# Side-chain changes in a minibinder against GrdX

A phenylalanine, the only one in the binding site, lay among the hydrophobic side chains of a helix in the target, the GrdX protein from Oceanospirillales. Acidic residues flanked this stretch, and nearby loops carried both positive and negative charges.

Target sequence: MNRNILIITNNPMVEAKLAAYNQQFCDNYEQVLLTVRDKIHGGAKLVTHPLSGSVKPGETPYRSVAIDDIEDDLDMQSLSMIESAIDRLYTMTRHGCRQYSQTVMDDFQLIDYNLLLTGLESVMSSKSCKA

Starting sequence of the 86-residue minibinder: SRLRERLLEFVKILLKRLKGYEPDPSLFYKILDAVSTILDAWDEVGLKDEEGINMLRKLIEIIEENIKPDDEYAKEQIKAMREVVQ

Structure prediction before any mutation:
Amino acid sequence: MNRNILIITNNPMVEAKLAAYNQQFCDNYEQVLLTVRDKIHGGAKLVTHPLSGSVKPGETPYRSVAIDDIEDDLDMQSLSMIESAIDRLYTMTRHGCRQYSQTVMDDFQLIDYNLLLTGLESVMSSKSCKA
Amino acid sequence: SRLRERLLEFVKILLKRLKGYEPDPSLFYKILDAVSTILDAWDEVGLKDEEGINMLRKLIEIIEENIKPDDEYAKEQIKAMREVVQ
């Protein structure tokens, strides 16, 4: 089990509700992904997927990623995943950013928060099954 | 299991946000992504919770009613989801 979880996020709800975890708070979605990439180059490994399986929208304002903040050898799987996520982000943002009401922003925060929790629980639950 | 409880709670949260409330159309696409994630994890653990399945069916129905009629990508995702929860 990964023992040094670091959450990298621009989501204020994640910041507030998961304060028990070590966190690095970022100004925006792009900085979240770039920070994750820097950590992976330093030897960290992804715990949750930086782009949750769906490829549809460049319209989501929040992203949260959990990593194992260790200094191991470069993990090529993690590197491939984060580079793919960054490439997809830049493709999506070429179409501009939308402004949303605070109610919609709160909903995006809530969904991102729950996606992070689901990813964390899924990885922990499936760890012994992958052996 | 804790994953089962997490998935059921997430489905309930999504349903609550959609009931009696007209969210921005972009939010339906984000919820579609969330449902896809839930179903991937659901299928992996072989969850057979009847109440949970019924909630997922309802959620998919609401999403289908609110996406653009000409969005073939979203329609394909919804079709696949319905096969999982039938």

All complex structures were computed, and effects on binding were estimated from their modelled interfaces rather than measured. Each variant was compared with the parent sequence, meaning the best design up to that point. All changes were made in the binder.

## 1. R2→K and F10→L

R2→K with F10→L was predicted to weaken binding greatly. In helix 1 of the parent sequence, R2 rested against target E121, and F10 against target N114 and L115. The variant could not be placed reliably, so contacts did not reveal which change was responsible.

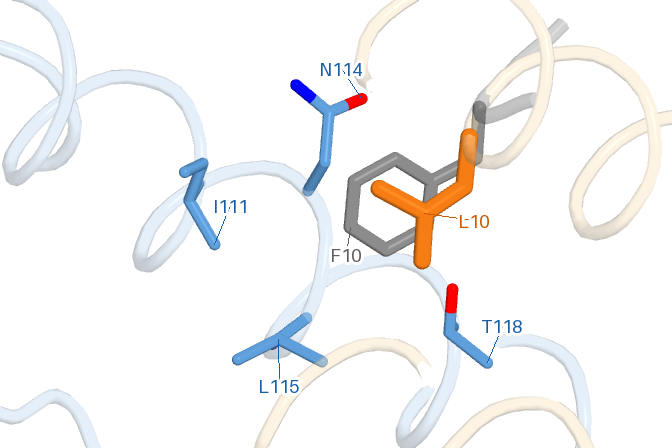
F10→L is shown near target I111, N114, L115 and T118, with the old side chain gray, the new one orange and target residues blue. These views use one predicted model apiece and draw its polar contacts as dashes; the description keeps to bonds found in a majority of the models.

## 2. F10→Y

F10→Y alone was strongly disfavored by the calculation. No dependable binding geometry emerged. Since tyrosine adds only a hydroxyl, the ring's position beside target N114 and L115 may have tolerated extra bulk or polarity poorly.

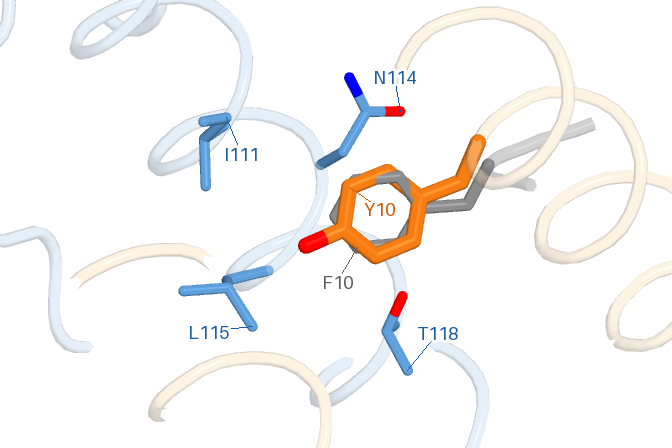
F10→Y is shown beside target I111, N114, L115 and T118.

## 3. F10→S and K30→F

With F10→S and K30→F, the design was much less likely to bind, by the model. Binder S10 hydrogen-bonded to target T118 but lost the ring's packing against N114 and L115. In helix 2, F30 removed a positive charge near target R63 and added contacts with target D112 and L115. Any gain there apparently failed to offset the missing ring.

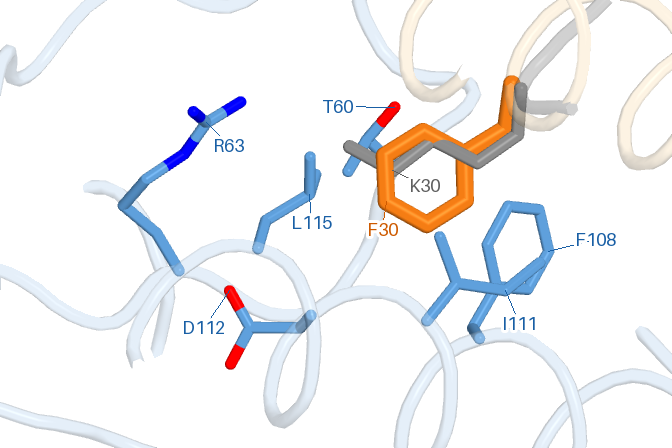
K30→F is shown among target T60, R63, F108, I111, D112 and L115.

## 4. D33→E and A41→K

D33→E and A41→K, both in helix 2, were predicted to strengthen binding and were carried forward. Binder D33 had hydrogen-bonded to target S54. The longer glutamate instead bonded to target S52, lay against V55 and L115, and formed a salt bridge with R63. Binder K41 hydrogen-bonded to target S122, where alanine had made no consistent contact. Greater reach plausibly helped at either position or both.

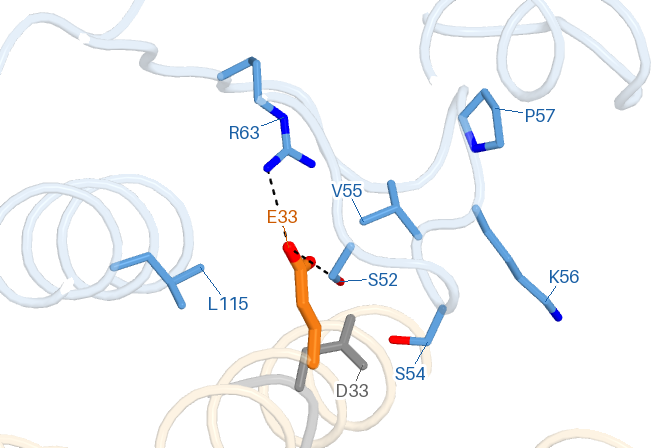
D33→E is shown with target S52, S54, V55, R63 and L115.

## 5. F10→Y and S26→T

Combining F10→Y with S26→T was expected to hurt badly. Binder Y10 kept the ring's contacts and hydrogen-bonded to the backbone of target I111. In helix 2, T26 retained contacts with target R98 and Y100 and also reached F108. These additions did not explain the decline, although tyrosine at position 10 had already been disfavored alone.

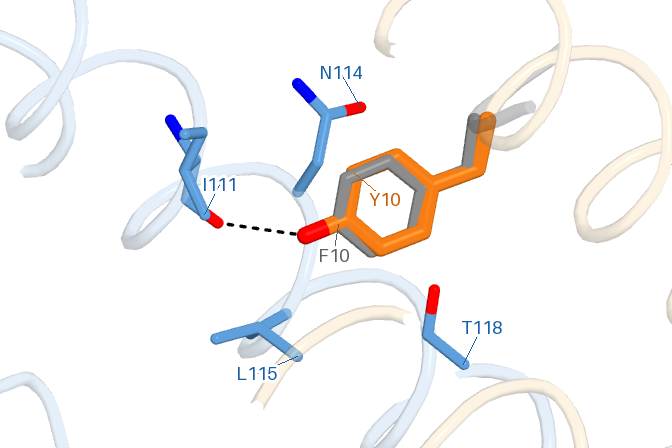
F10→Y is shown next to target I111, N114, L115 and T118.

## 6. F10→W and Q77→S

F10→W with Q77→S was heavily disfavored by the calculation. Binder Q77, in helix 4, had only grazed target S54, and the variant gave no trustworthy placement. The bulky indole replacing F10 was the likelier cause, though it was not tested separately.

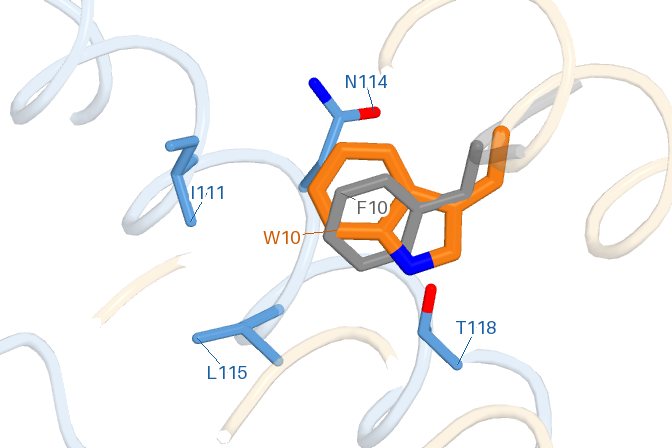
F10→W is shown near target I111, N114, L115 and T118.

## 7. S26→D

S26→D was predicted to strengthen binding and entered the parent sequence. Serine's hydrogen bond to target R98 became a salt bridge, and the aspartate also hydrogen-bonded to target Y100. Elsewhere, binder Y73 gained a hydrogen bond to the backbone of target K56. A carboxylate probably suited the arginine and tyrosine donors well enough to outweigh the nearby negative charge of target E59.

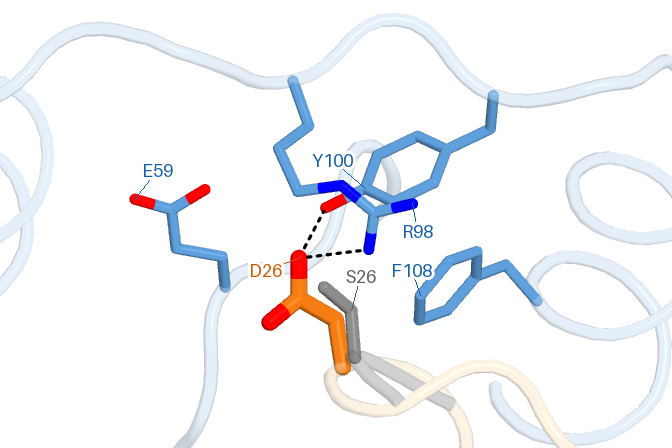
S26→D is shown with target E59, R98, Y100 and F108.

## 8. F10→L and D26→P

F10→L and D26→P made the design far less likely to bind, by the model. Binder L10 touched target N114 but no longer L115. P26 stayed against target E59, R98 and Y100, but proline could supply neither the salt bridge nor the hydrogen bond of aspartate. Both losses may have contributed.

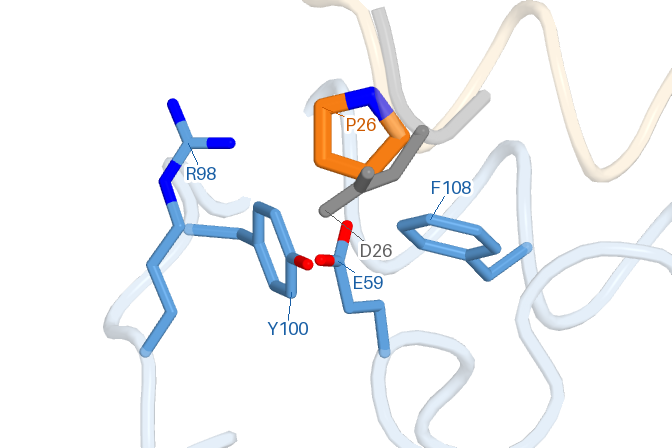
D26→P is shown beside target E59, R98, Y100 and F108.

## 9. Y21→R

Y21→R left predicted binding essentially unchanged and was not retained. In the loop after binder helix 1, tyrosine had leaned on target T103, whereas arginine found no lasting partner. That contact therefore seemed dispensable.

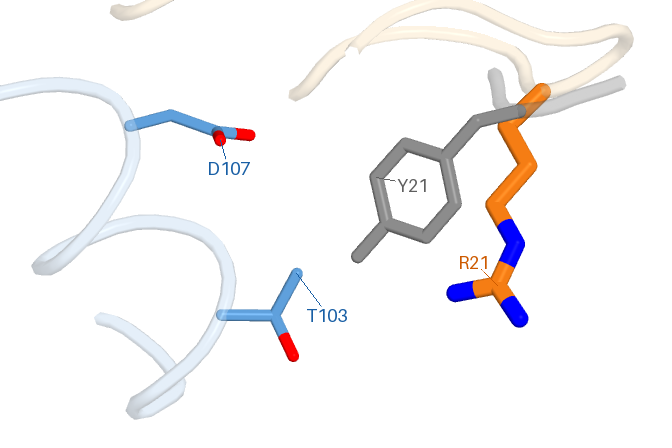
Y21→R is shown near target T103 and D107.

## 10. Y29→I and K30→A

Y29→I with K30→A was expected neither to help nor to hurt, and the parent sequence stood. Binder position 29 only skimmed the target loop around G58 with either side chain. A30 kept contact with target F108, lost I111, and removed the positive charge near R63. Reduced repulsion may have balanced reduced packing.

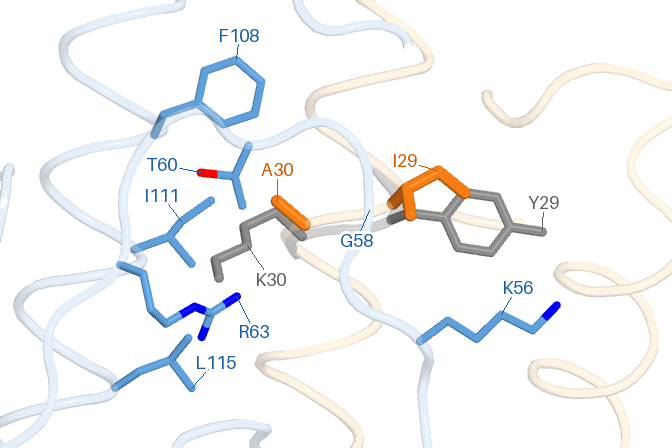
K30→A and Y29→I are shown with target K56, G58, R63, F108 and I111.

## 11. I13→V and L27→V

I13→V and L27→V were together favored by the calculation, and both were kept. In helix 1, V13 maintained contact with target L110 and added N114. In helix 2, V27 stayed against target D107 and F108 but lost V104. Smaller side chains may have let the helices settle more comfortably, but the contacts offered no clear explanation.

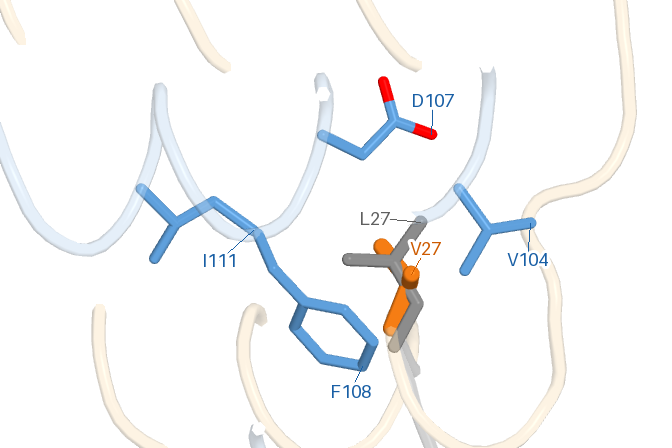
L27→V is shown among target V104, D107, F108 and I111.

## 12. Y21→F and I31→R

Y21→F with I31→R was predicted to weaken binding sharply. Binder F21 had no persistent target partner. R31, in helix 2, replaced a marginal contact with target I111 by a salt bridge to target D107, while binder V27 lost its contact with that aspartate. Since position 21 had tolerated a change before, the long, charged side chain near the hydrophobic patch was the more probable cause.

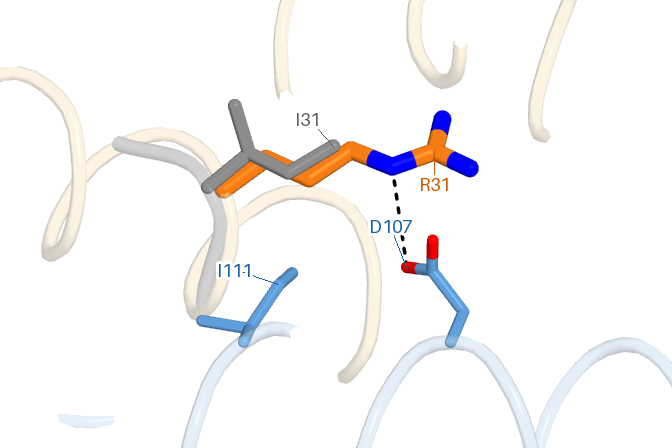
I31→R is shown with target D107 and I111.

## 13. L3→Q and V27→I

L3→Q and V27→I were expected to hurt. Near the start of helix 1, L3 had lain against target E121 and S122; glutamine hydrogen-bonded to E121 but left S122. Although I27 reached target I111 and binder R6 gained polar contacts, binder R2, F10 and V13 each lost some packing, suggesting a poorer seating of helix 1.

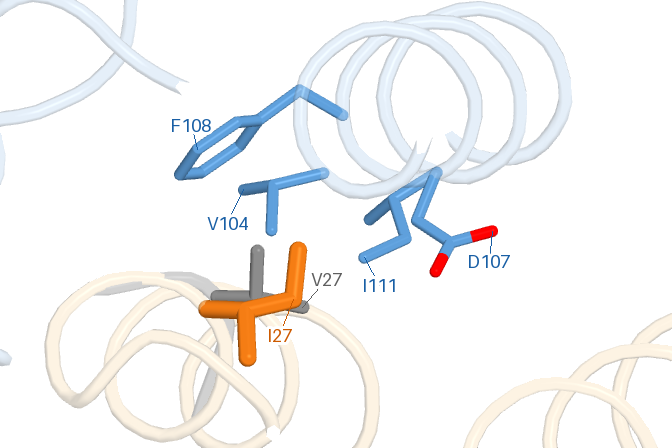
V27→I is shown beside target V104, D107, F108 and I111.

## 14. L3→P

L3→P was disfavored by the calculation. Proline touched target E121 but not S122, and binder R2 lost its contact with E121. Binder Y73 also lost its hydrogen bond to the backbone of target K56. Proline's short reach or constrained backbone may have shifted the end of helix 1.

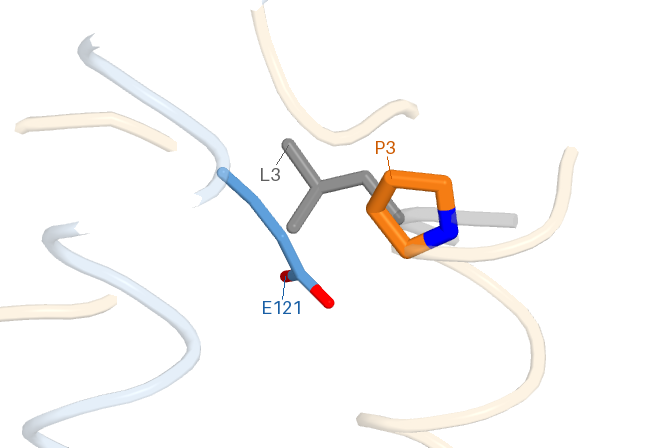
L3→P is shown near target E121, with the old binder superimposed on the new pose.

## 15. D24→Y and Q77→V

The variant carrying D24→Y and Q77→V was less likely to bind, by the model. In the loop before helix 2, Y24 rested on target Y100 and V104 but gave up aspartate's salt bridge to target R98. Binder V77 made fuller contact with target V55. The lost charge pair probably outweighed the added packing, although neither change was isolated.

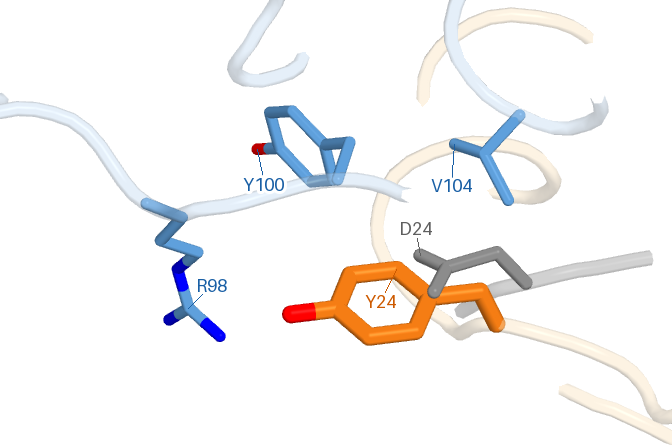
D24→Y is shown with target R98, Y100 and V104.

## 16. F10→L and E33→S

For F10→L with E33→S, the prediction was much weaker binding. Binder L10 again fell short of target L115. E33, which by now hydrogen-bonded to the backbone of target G58, gave way to a serine that merely brushed target G53, S54 and V55. Shortening either side chain could have been costly.

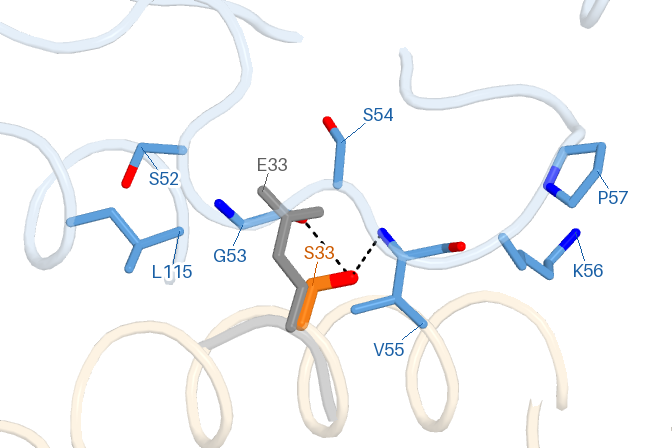
E33→S is shown beside target L115 and the target loop from S52 to P57.

## 17. L3→N

L3→N alone was expected to hurt. Asparagine kept contact with target E121 but lost S122, while binder R2 slipped off target E121 and binder F10 off target L115. New hydrogen bonds and a salt bridge from binder R6 evidently did not compensate. As with glutamine and proline, the result suggested that leucine's shape helped seat helix 1.

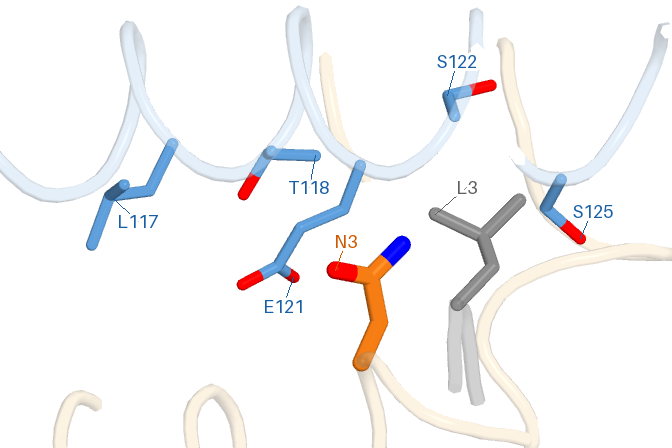
L3→N is shown with target L117, T118, E121, S122 and S125.

## 18. K41→Q

K41→Q made no appreciable difference to predicted binding and was not adopted. Glutamine preserved the hydrogen bond to target S122 without lysine's packing there, implying that a positive charge was unnecessary at this position.

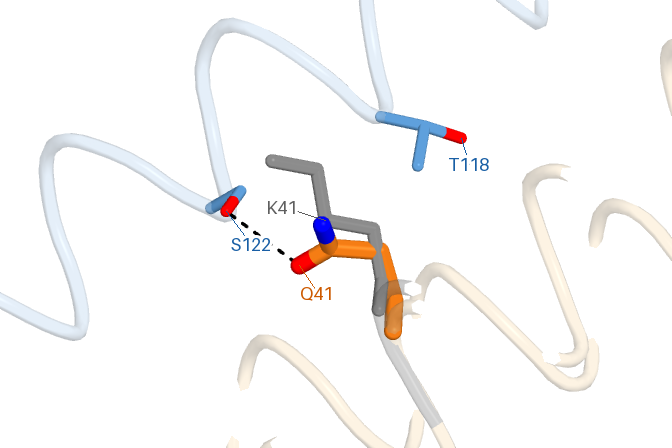
K41→Q is shown near target T118 and S122.

## Final design and interface preferences

The best design was variant 11, which carried I13→V, S26→D, L27→V, D33→E and A41→K. It was predicted to bind much more strongly than the starting design, and its interface was modelled with confidence.

Final sequence: SRLRERLLEFVKVLLKRLKGYEPDPDVFYKILEAVSTILDKWDEVGLKDEEGINMLRKLIEIIEENIKPDDEYAKEQIKAMREVVQ

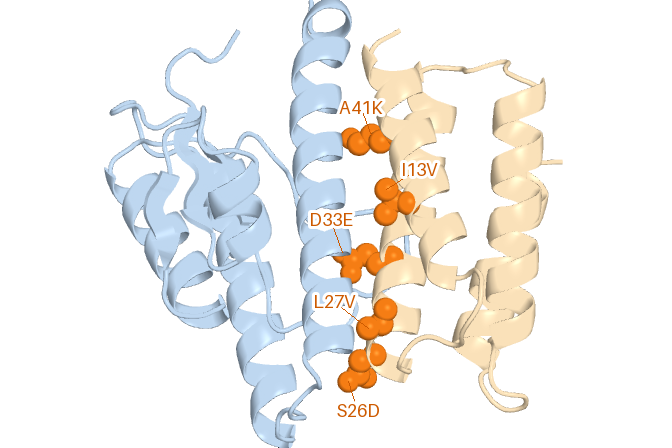
The whole final complex is shown with the target pale blue, the binder pale orange and side chains that differ from the start as orange spheres.

Along the target helix, the predictions favored closely fitted hydrophobic side chains. Binder F10, against target N114 and L115, stood out: every variant with leucine, serine, tyrosine or tryptophan there fared far worse, although only tyrosine was tested alone. Leucine was preferred at binder position 3, beside target E121 and S122. Valines at positions 13 and 27, facing target L110 and F108 respectively, were favored as a pair.

Around this core, the predictions favored polar groups with suitable charge and reach. Binder D24 and D26 both paired with target R98, with the clearest evidence for D26, and binder R17, never varied, paired with target D107. Binder E33 and K41 were favored together, finally reaching the target G58 backbone and S122, and glutamine served about as well at 41. Positions 21, 29 and 30 appeared more tolerant.

The calculations argued against replacing binder F10, placing an amide or proline at position 3 and, less certainly, removing the acids at 24, 26 or 33 or introducing arginine at 31. New hydrogen bonds and salt bridges did not rescue variants that gave up the packing of F10 or L3.